Researcher: What is the target, and where does the binder sit?

Modeller: It is a RidA family protein from a Chloroflexota bacterium. The site is mostly helical, with nonpolar and aromatic side chains among polar ones. All structures and binding effects here are computed predictions, not laboratory measurements.

Researcher: The target sequence is: MPEQAVDFKAQALFAGLVYNEAGEPVEVAHIGGEAHYAIPDDGFLRHVEAHVVDDAVLVQLQEQVSAVQDELVQAMLSMLGKEDIFTKAALEASVRNLKENVRQSQQAQWQPWLRMLGFRVVVNVHGEVVEVIYPEQPEGDE

The starting design, a four-helix minibinder of 79 residues, is: NPPVFFVAMLFAIILAIKRISGGESAARQIRPFLRPFFGPEFPEELLEEMVRKIMEESIEELREKMRRLLEKIRERASQ

Structure prediction before any mutation:
Amino acid sequence: MPEQAVDFKAQALFAGLVYNEAGEPVEVAHIGGEAHYAIPDDGFLRHVEAHVVDDAVLVQLQEQVSAVQDELVQAMLSMLGKEDIFTKAALEASVRNLKENVRQSQQAQWQPWLRMLGFRVVVNVHGEVVEVIYPEQPEGDE
Amino acid sequence: NPPVFFVAMLFAIILAIKRISGGESAARQIRPFLRPFFGPEFPEELLEEMVRKIMEESIEELREKMRRLLEKIRERASQ
Repeated sequence: MPEQAVDFKAQALFAGLVYNEAGEPVEVAHIGGEAHYAIPDDGFLRHVEAHVVDDAVLVQLQEQVSAVQDELVQAMLSMLGKEDIFTKAALEASVRNLKENVRQSQQAQWQPWLRMLGFRVVVNVHGEVVEVIYPEQPEGDE
Repeated sequence: NPPVFFVAMLFAIILAIKRISGGESAARQIRPFLRPFFGPEFPEELLEEMVRKIMEESIEELREKMRRLLEKIRERASQ
């Protein structure tokens, strides 16, 4: 448990993707080996532990996938061409544990792709997530 | 509808990797992208098959699968 706690406190899952309410980019600073978002506030920087902000975003993402778990699991079963209960149970577990799975991952691989697509997290000066901005919907966009 | 946006974003990343990287280079990038969402206990064999299926399908086929999934999600929200 201690190694996992240190690992996710050293990470800023949404580095390069966070902005304050004025639209200014939020940089990452490491203080005592722990990642912090440095939120601009009228010429000053307010440091908030990154895992606090990241957890709030992940809670929202987990809620979204849980709301459509059945649709996601069925789509993945169809993609795999499988109908067995073991595969279904494995997929359901992945969906249920999305937040924890992402928190434990080495997330550097997705940040540039999210930034390119326009994913952003907006925080206020207290480090509360005000908005999560997703890319434009892909219907008819190619 | 937040679930629609999240799912659309995941597909957009996969499609972008396929379009930009192409071929076997795309497969090497898609697998580590997917692993976090499935988690460390998800069977390796199933992840490998999912990557293989994604790579076998054309961009157009994947877009169609995305559209059908998003339609089902929207229908659920309207009930």

The first trial is P36Q+I73Y. Binder Pro36 rests on target Ser105 and Trp110, and Ile73 on target Val68 and Glu71. What happens?

Modeller: Predicted affinity falls. Gln36 adds a hydrogen bond to Trp110, but Tyr73 leaves Glu71 for target Gln64 and Ala67. Its ring may be too bulky there.

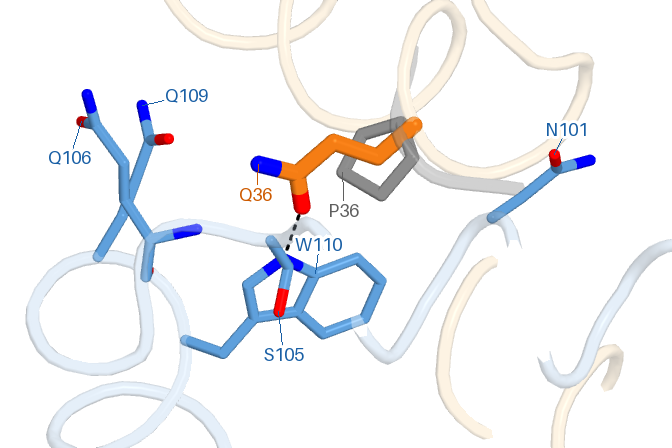
P36Q near target Ser105 and Trp110, with the old side chain gray, the new one orange and target residues blue. Only one of the repeated predictions is pictured each time, with dashes for its possible hydrogen bonds; the text follows the consensus of the predictions, so the two can differ.

Researcher: What about P2N+F5R+P40Y+K65P? Pro2, Phe5 and Lys65 touch target Gln64, Tyr134 and Met79 respectively, while loop residue Pro40 only grazes the target.

Modeller: Predicted affinity falls steeply, and no reliable bound arrangement emerges. Proline may disrupt helix 4, though the changes cannot be separated.

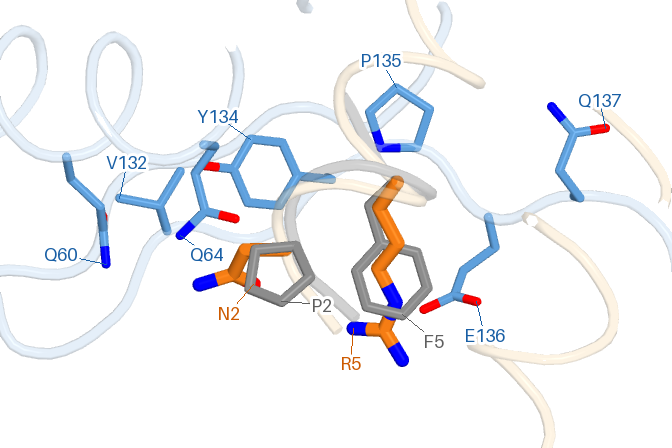
F5R and P2N near target Gln64 and Tyr134.

Researcher: And F6H+M50F? In helix 1, Phe6 lies against target Leu61, Val65 and Tyr134. In helix 3, Met50 meets target Met76, Met79 and Leu80.

Modeller: The pair is predicted to diminish binding. Phe50 keeps those partners, while His6 gives up Val65 and Tyr134 and hydrogen-bonds to target Gln60 and Gln64. Polar bonds probably compensate poorly for the lost packing.

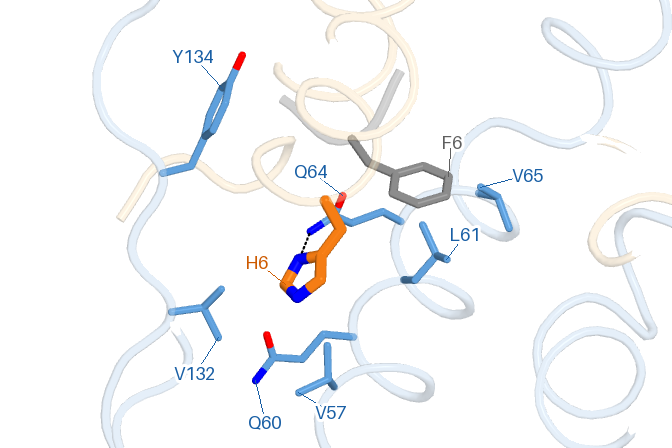
F6H near target Gln60, Leu61, Gln64 and Val65.

Researcher: Next is I13A+F33M+F38G+L69M. Ile13 touches target Trp113 and Leu117, Phe33 target Trp110, Phe38 target Met76 and Leu91, and Leu69 target Glu71 and Ala75.

Modeller: This is far inferior by the score. The binder shifts, Ala13 loses Leu117, and Gly38 makes only backbone hydrogen bonds. Stripping away nonpolar side chains plausibly loosens the fit.

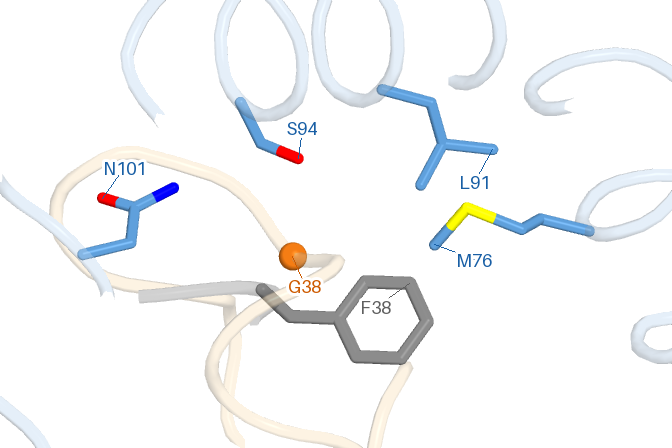
F38G near target Met76, Leu91 and Ser94.

Researcher: How does F6I+I17Y+R74K+R76F fare? Phe6 sits as before, Ile17 touches target Trp113, and Arg74 and Arg76 form salt bridges with target Glu139 and Glu71.

Modeller: Predicted affinity falls sharply. Both bridges vanish, and Ile6 retains only target Leu61, though Tyr17 stays on Trp113. Lost charge pairing and thinner packing could both contribute.

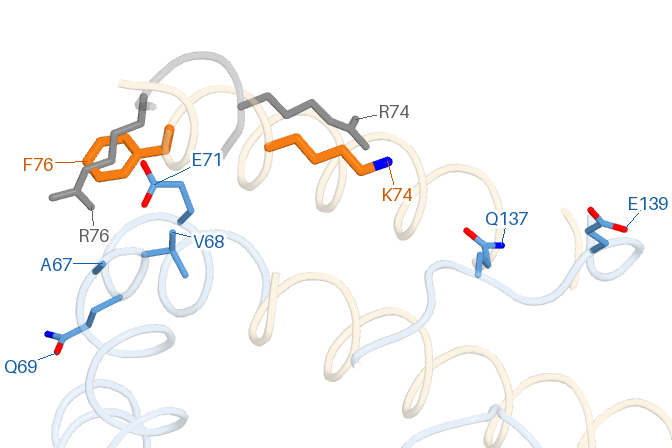
R76F and R74K near target Glu71 and Glu139.

Researcher: And F11Y+P32A+P36A+M50F? Phe11 has no lasting target contact, Pro32 brushes target Gln109, and Pro36 and Met50 have their starting partners.

Modeller: Predicted affinity rises, and this becomes the working design. Phe50 additionally reaches target Leu91, Ala36 keeps target Trp110, and Tyr11 and Ala32 make no stable contact. Replacing prolines may steady helix 2, but no change is isolated.

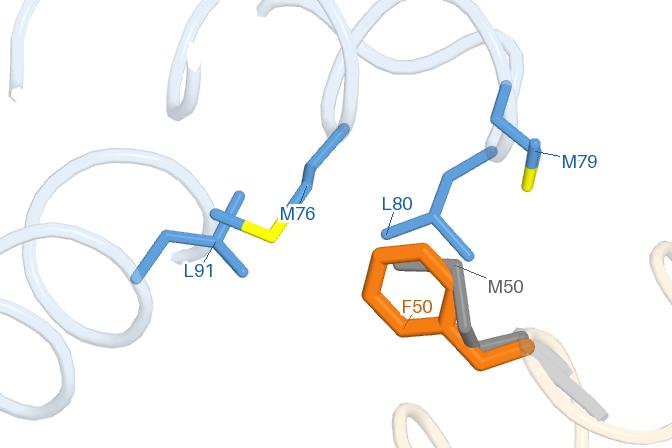
M50F near target Met76, Met79, Leu80 and Leu91.

Researcher: What follows from I17F+A36Y+F38Y+L69M? Ile17 and Ala36 touch target Trp113 and Trp110. Phe38 lies on target Met76, Leu91 and Ser94, and Leu69 on target Glu71 and Ala75.

Modeller: The set is predicted to diminish binding greatly, leaving no trustworthy placement. The larger aromatic side chains may crowd the interface, but there are no contacts to check.

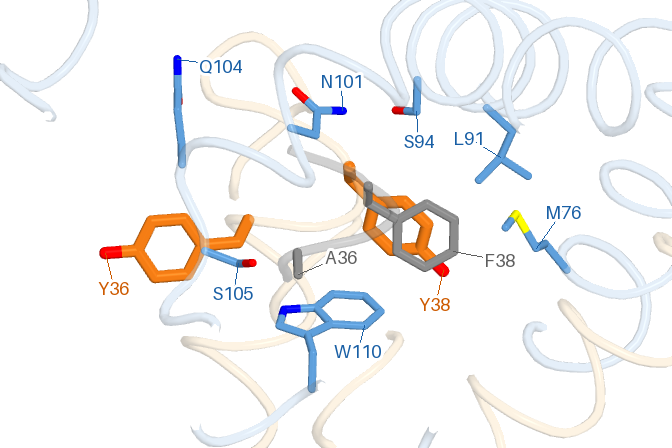
F38Y and A36Y near target Leu91, Ser94 and Trp110.

Researcher: Consider F5L+F33W+A36T+F50M. Phe5 contacts target Tyr134, Gln137 and Pro138, Phe33 grazes target Trp110, Ala36 rests on it, and Phe50 covers the patch around target Met76.

Modeller: Predicted affinity holds about level, so the working design stays. Met50 loses target Met79 and Leu91, and Leu5 keeps only Tyr134, while Trp33 and Thr36 sit on Trp110. Gains and losses may cancel.

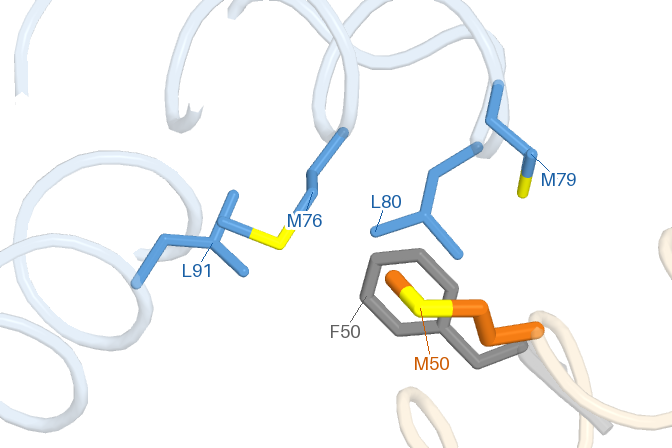
F50M near target Met76, Met79, Leu80 and Leu91.

Researcher: What of P2H+L10M+K53Y+I73D? Pro2 touches target Gln64, Leu10 and Lys53 make only glancing contacts, and Ile73 sits on target Val68 and Glu71.

Modeller: By the score, it is much inferior. Tyr53 reaches target Met79, but Asp73 replaces nonpolar packing with a negative charge beside Glu71. Repulsion is a likely contributor.

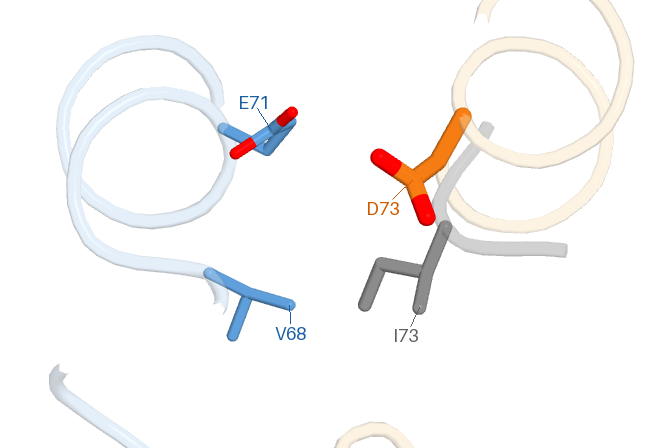
I73D near target Val68 and Glu71.

Researcher: And F37G+L46D? Phe37 leans on target Leu98, its backbone bonded to target Asn101. Leu46 meets target Lys82 and Thr87.

Modeller: Predicted affinity is essentially unchanged, and neither change is kept. Gly37 preserves the backbone bond, and Asp46 forms a salt bridge with Lys82, perhaps offsetting the missing ring.

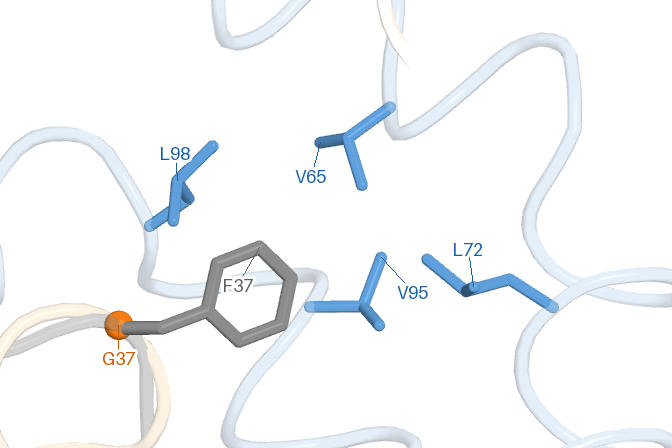
F37G near target Val65 and Leu98.

Researcher: Then F5Q+I13V? Phe5 still touches target Tyr134, Gln137 and Pro138, and Ile13 now contacts target Leu114.

Modeller: These are predicted to boost binding, and both enter the working design. Gln5 keeps Tyr134, while Val13 settles against target Trp113 and Leu117. The shorter side chain may seat helix 1 better, though either change could be responsible.

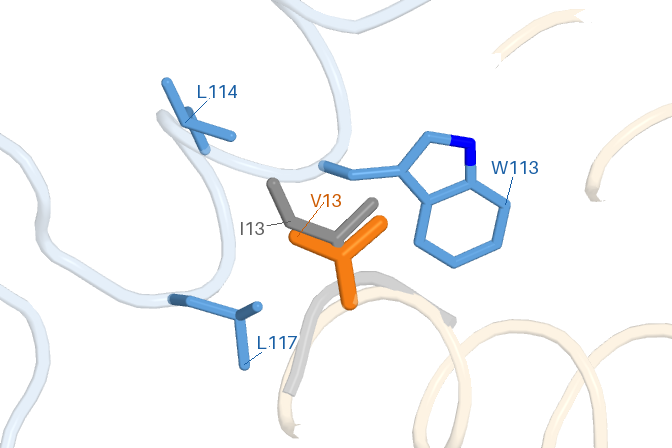
I13V near target Trp113, Leu114 and Leu117.

Researcher: How about P3N+L69F? Pro3 rests on target Gln64 and Ala67, and Leu69 on target Glu71 and Ala75.

Modeller: Predicted affinity falls. Phe69 adds target Leu72, but Asn3 only skims the surface, and binder Pro2 loses Gln64. The start of helix 1 may be less well seated.

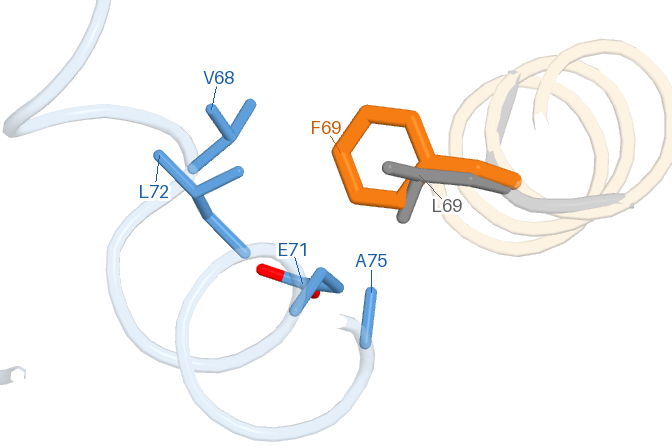
L69F near target Glu71, Leu72 and Ala75.

Researcher: And I73F+R76A? Ile73 lies on target Val68 and Glu71, and Arg76 forms a salt bridge with that glutamate.

Modeller: The result is inferior by the score. Phe73 trades Val68 for target Leu72, and Ala76 cannot pair with Glu71. Either loss might loosen helix 4.

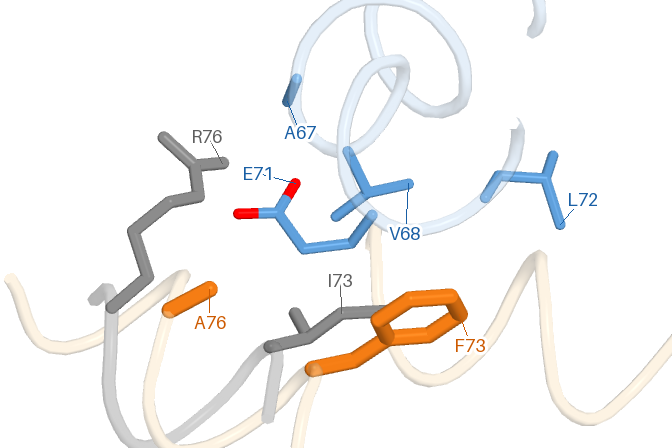
I73F and R76A near target Val68, Glu71 and Leu72.

Researcher: What does V7E+I17M+F38H+F42W do? Val7 brushes target Val68, and Ile17 touches target Trp113. Phe38 and loop residue Phe42 share target Leu91, also meeting target Met76 and Ala90 respectively.

Modeller: It is predicted to diminish binding. His38 and Trp42 both hydrogen-bond to target Ser94, but His38 loses Leu91, and Glu7 brings charge against target Leu72. These nonpolar surfaces probably suit polar groups poorly.

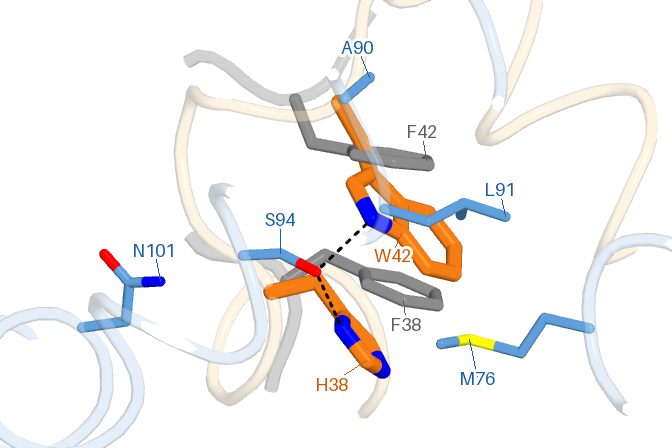
F38H and F42W near target Met76, Leu91 and Ser94.

Researcher: And P2H+R35S? Pro2 contacts target Gln64, while Arg35 grazes target Gln109.

Modeller: Predicted affinity scarcely moves, so the working design stands. His2 makes a backbone hydrogen bond to Gln64 and touches target Tyr134, while Ser35 remains peripheral. Both positions seem tolerant of these changes.

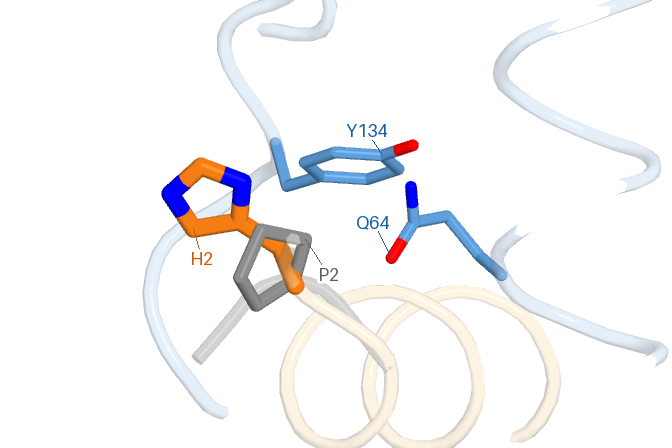
P2H near target Gln64 and Tyr134.

Researcher: What about F50M+L70H? Phe50 covers target Met76, Met79, Leu80 and Leu91, and Leu70 just brushes target Gln137.

Modeller: The score is about even, and neither is adopted. Met50 keeps Met76 and Leu80, binder Lys53 and Ile54 pick up Met79, and His70 stays marginal. Neighbours may compensate, so the ring at 50 looks dispensable.

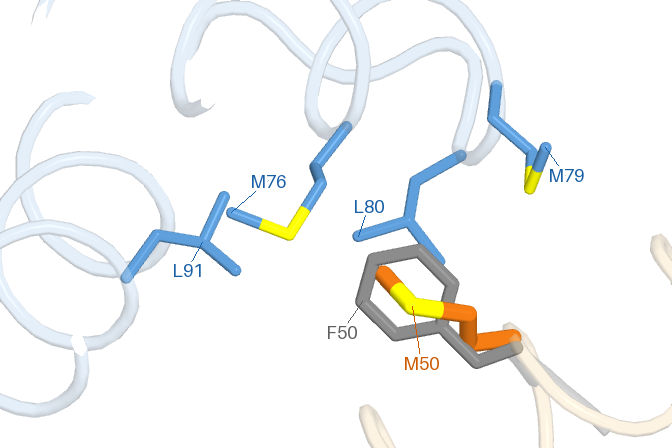
F50M near target Met76, Met79, Leu80 and Leu91.

Researcher: Which design is best overall?

Modeller: The one carrying F5Q+F11Y+I13V+P32A+P36A+M50F. It is far superior to the start by the score, with a confidently predicted interface.

Its sequence is: NPPVQFVAMLYAVILAIKRISGGESAARQIRAFLRAFFGPEFPEELLEEFVRKIMEESIEELREKMRRLLEKIRERASQ

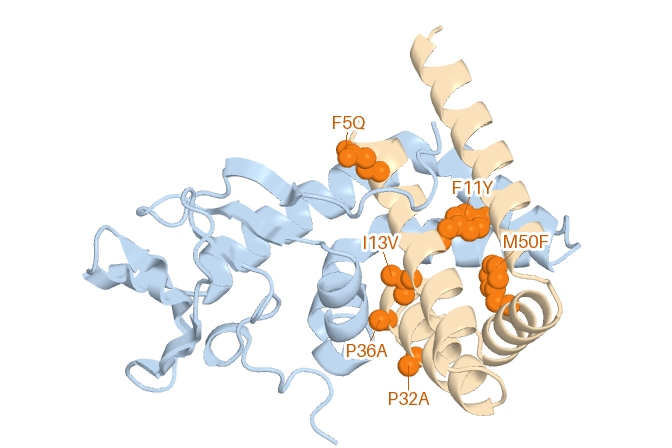
The final complex, with the target pale blue, the binder pale orange and side chains differing from the start as orange spheres.

Researcher: What does this target want from a binder?

Modeller: The predictions favor well-fitted nonpolar packing, with the caution that changes always come in groups. Binder Phe6 lies against target Leu61, Val65 and Tyr134, with Met9 beside it on target Leu114 and Phe119. Aliphatic Val13, Ile17 and Ile20 line target Trp113. Binder Phe38 and Phe42, with phenylalanine or methionine at 50, cover the patch around target Met76 and Leu91. Alanines at 32 and 36 suit helix 2, while helix 4 does best with Leu69, Ile73 and a positive Arg76 facing target Glu71.

The predictions disfavor replacing Phe6 or Phe38, even for extra hydrogen bonds, placing an acid or a large ring at 73, and giving up the salt bridge to Glu71.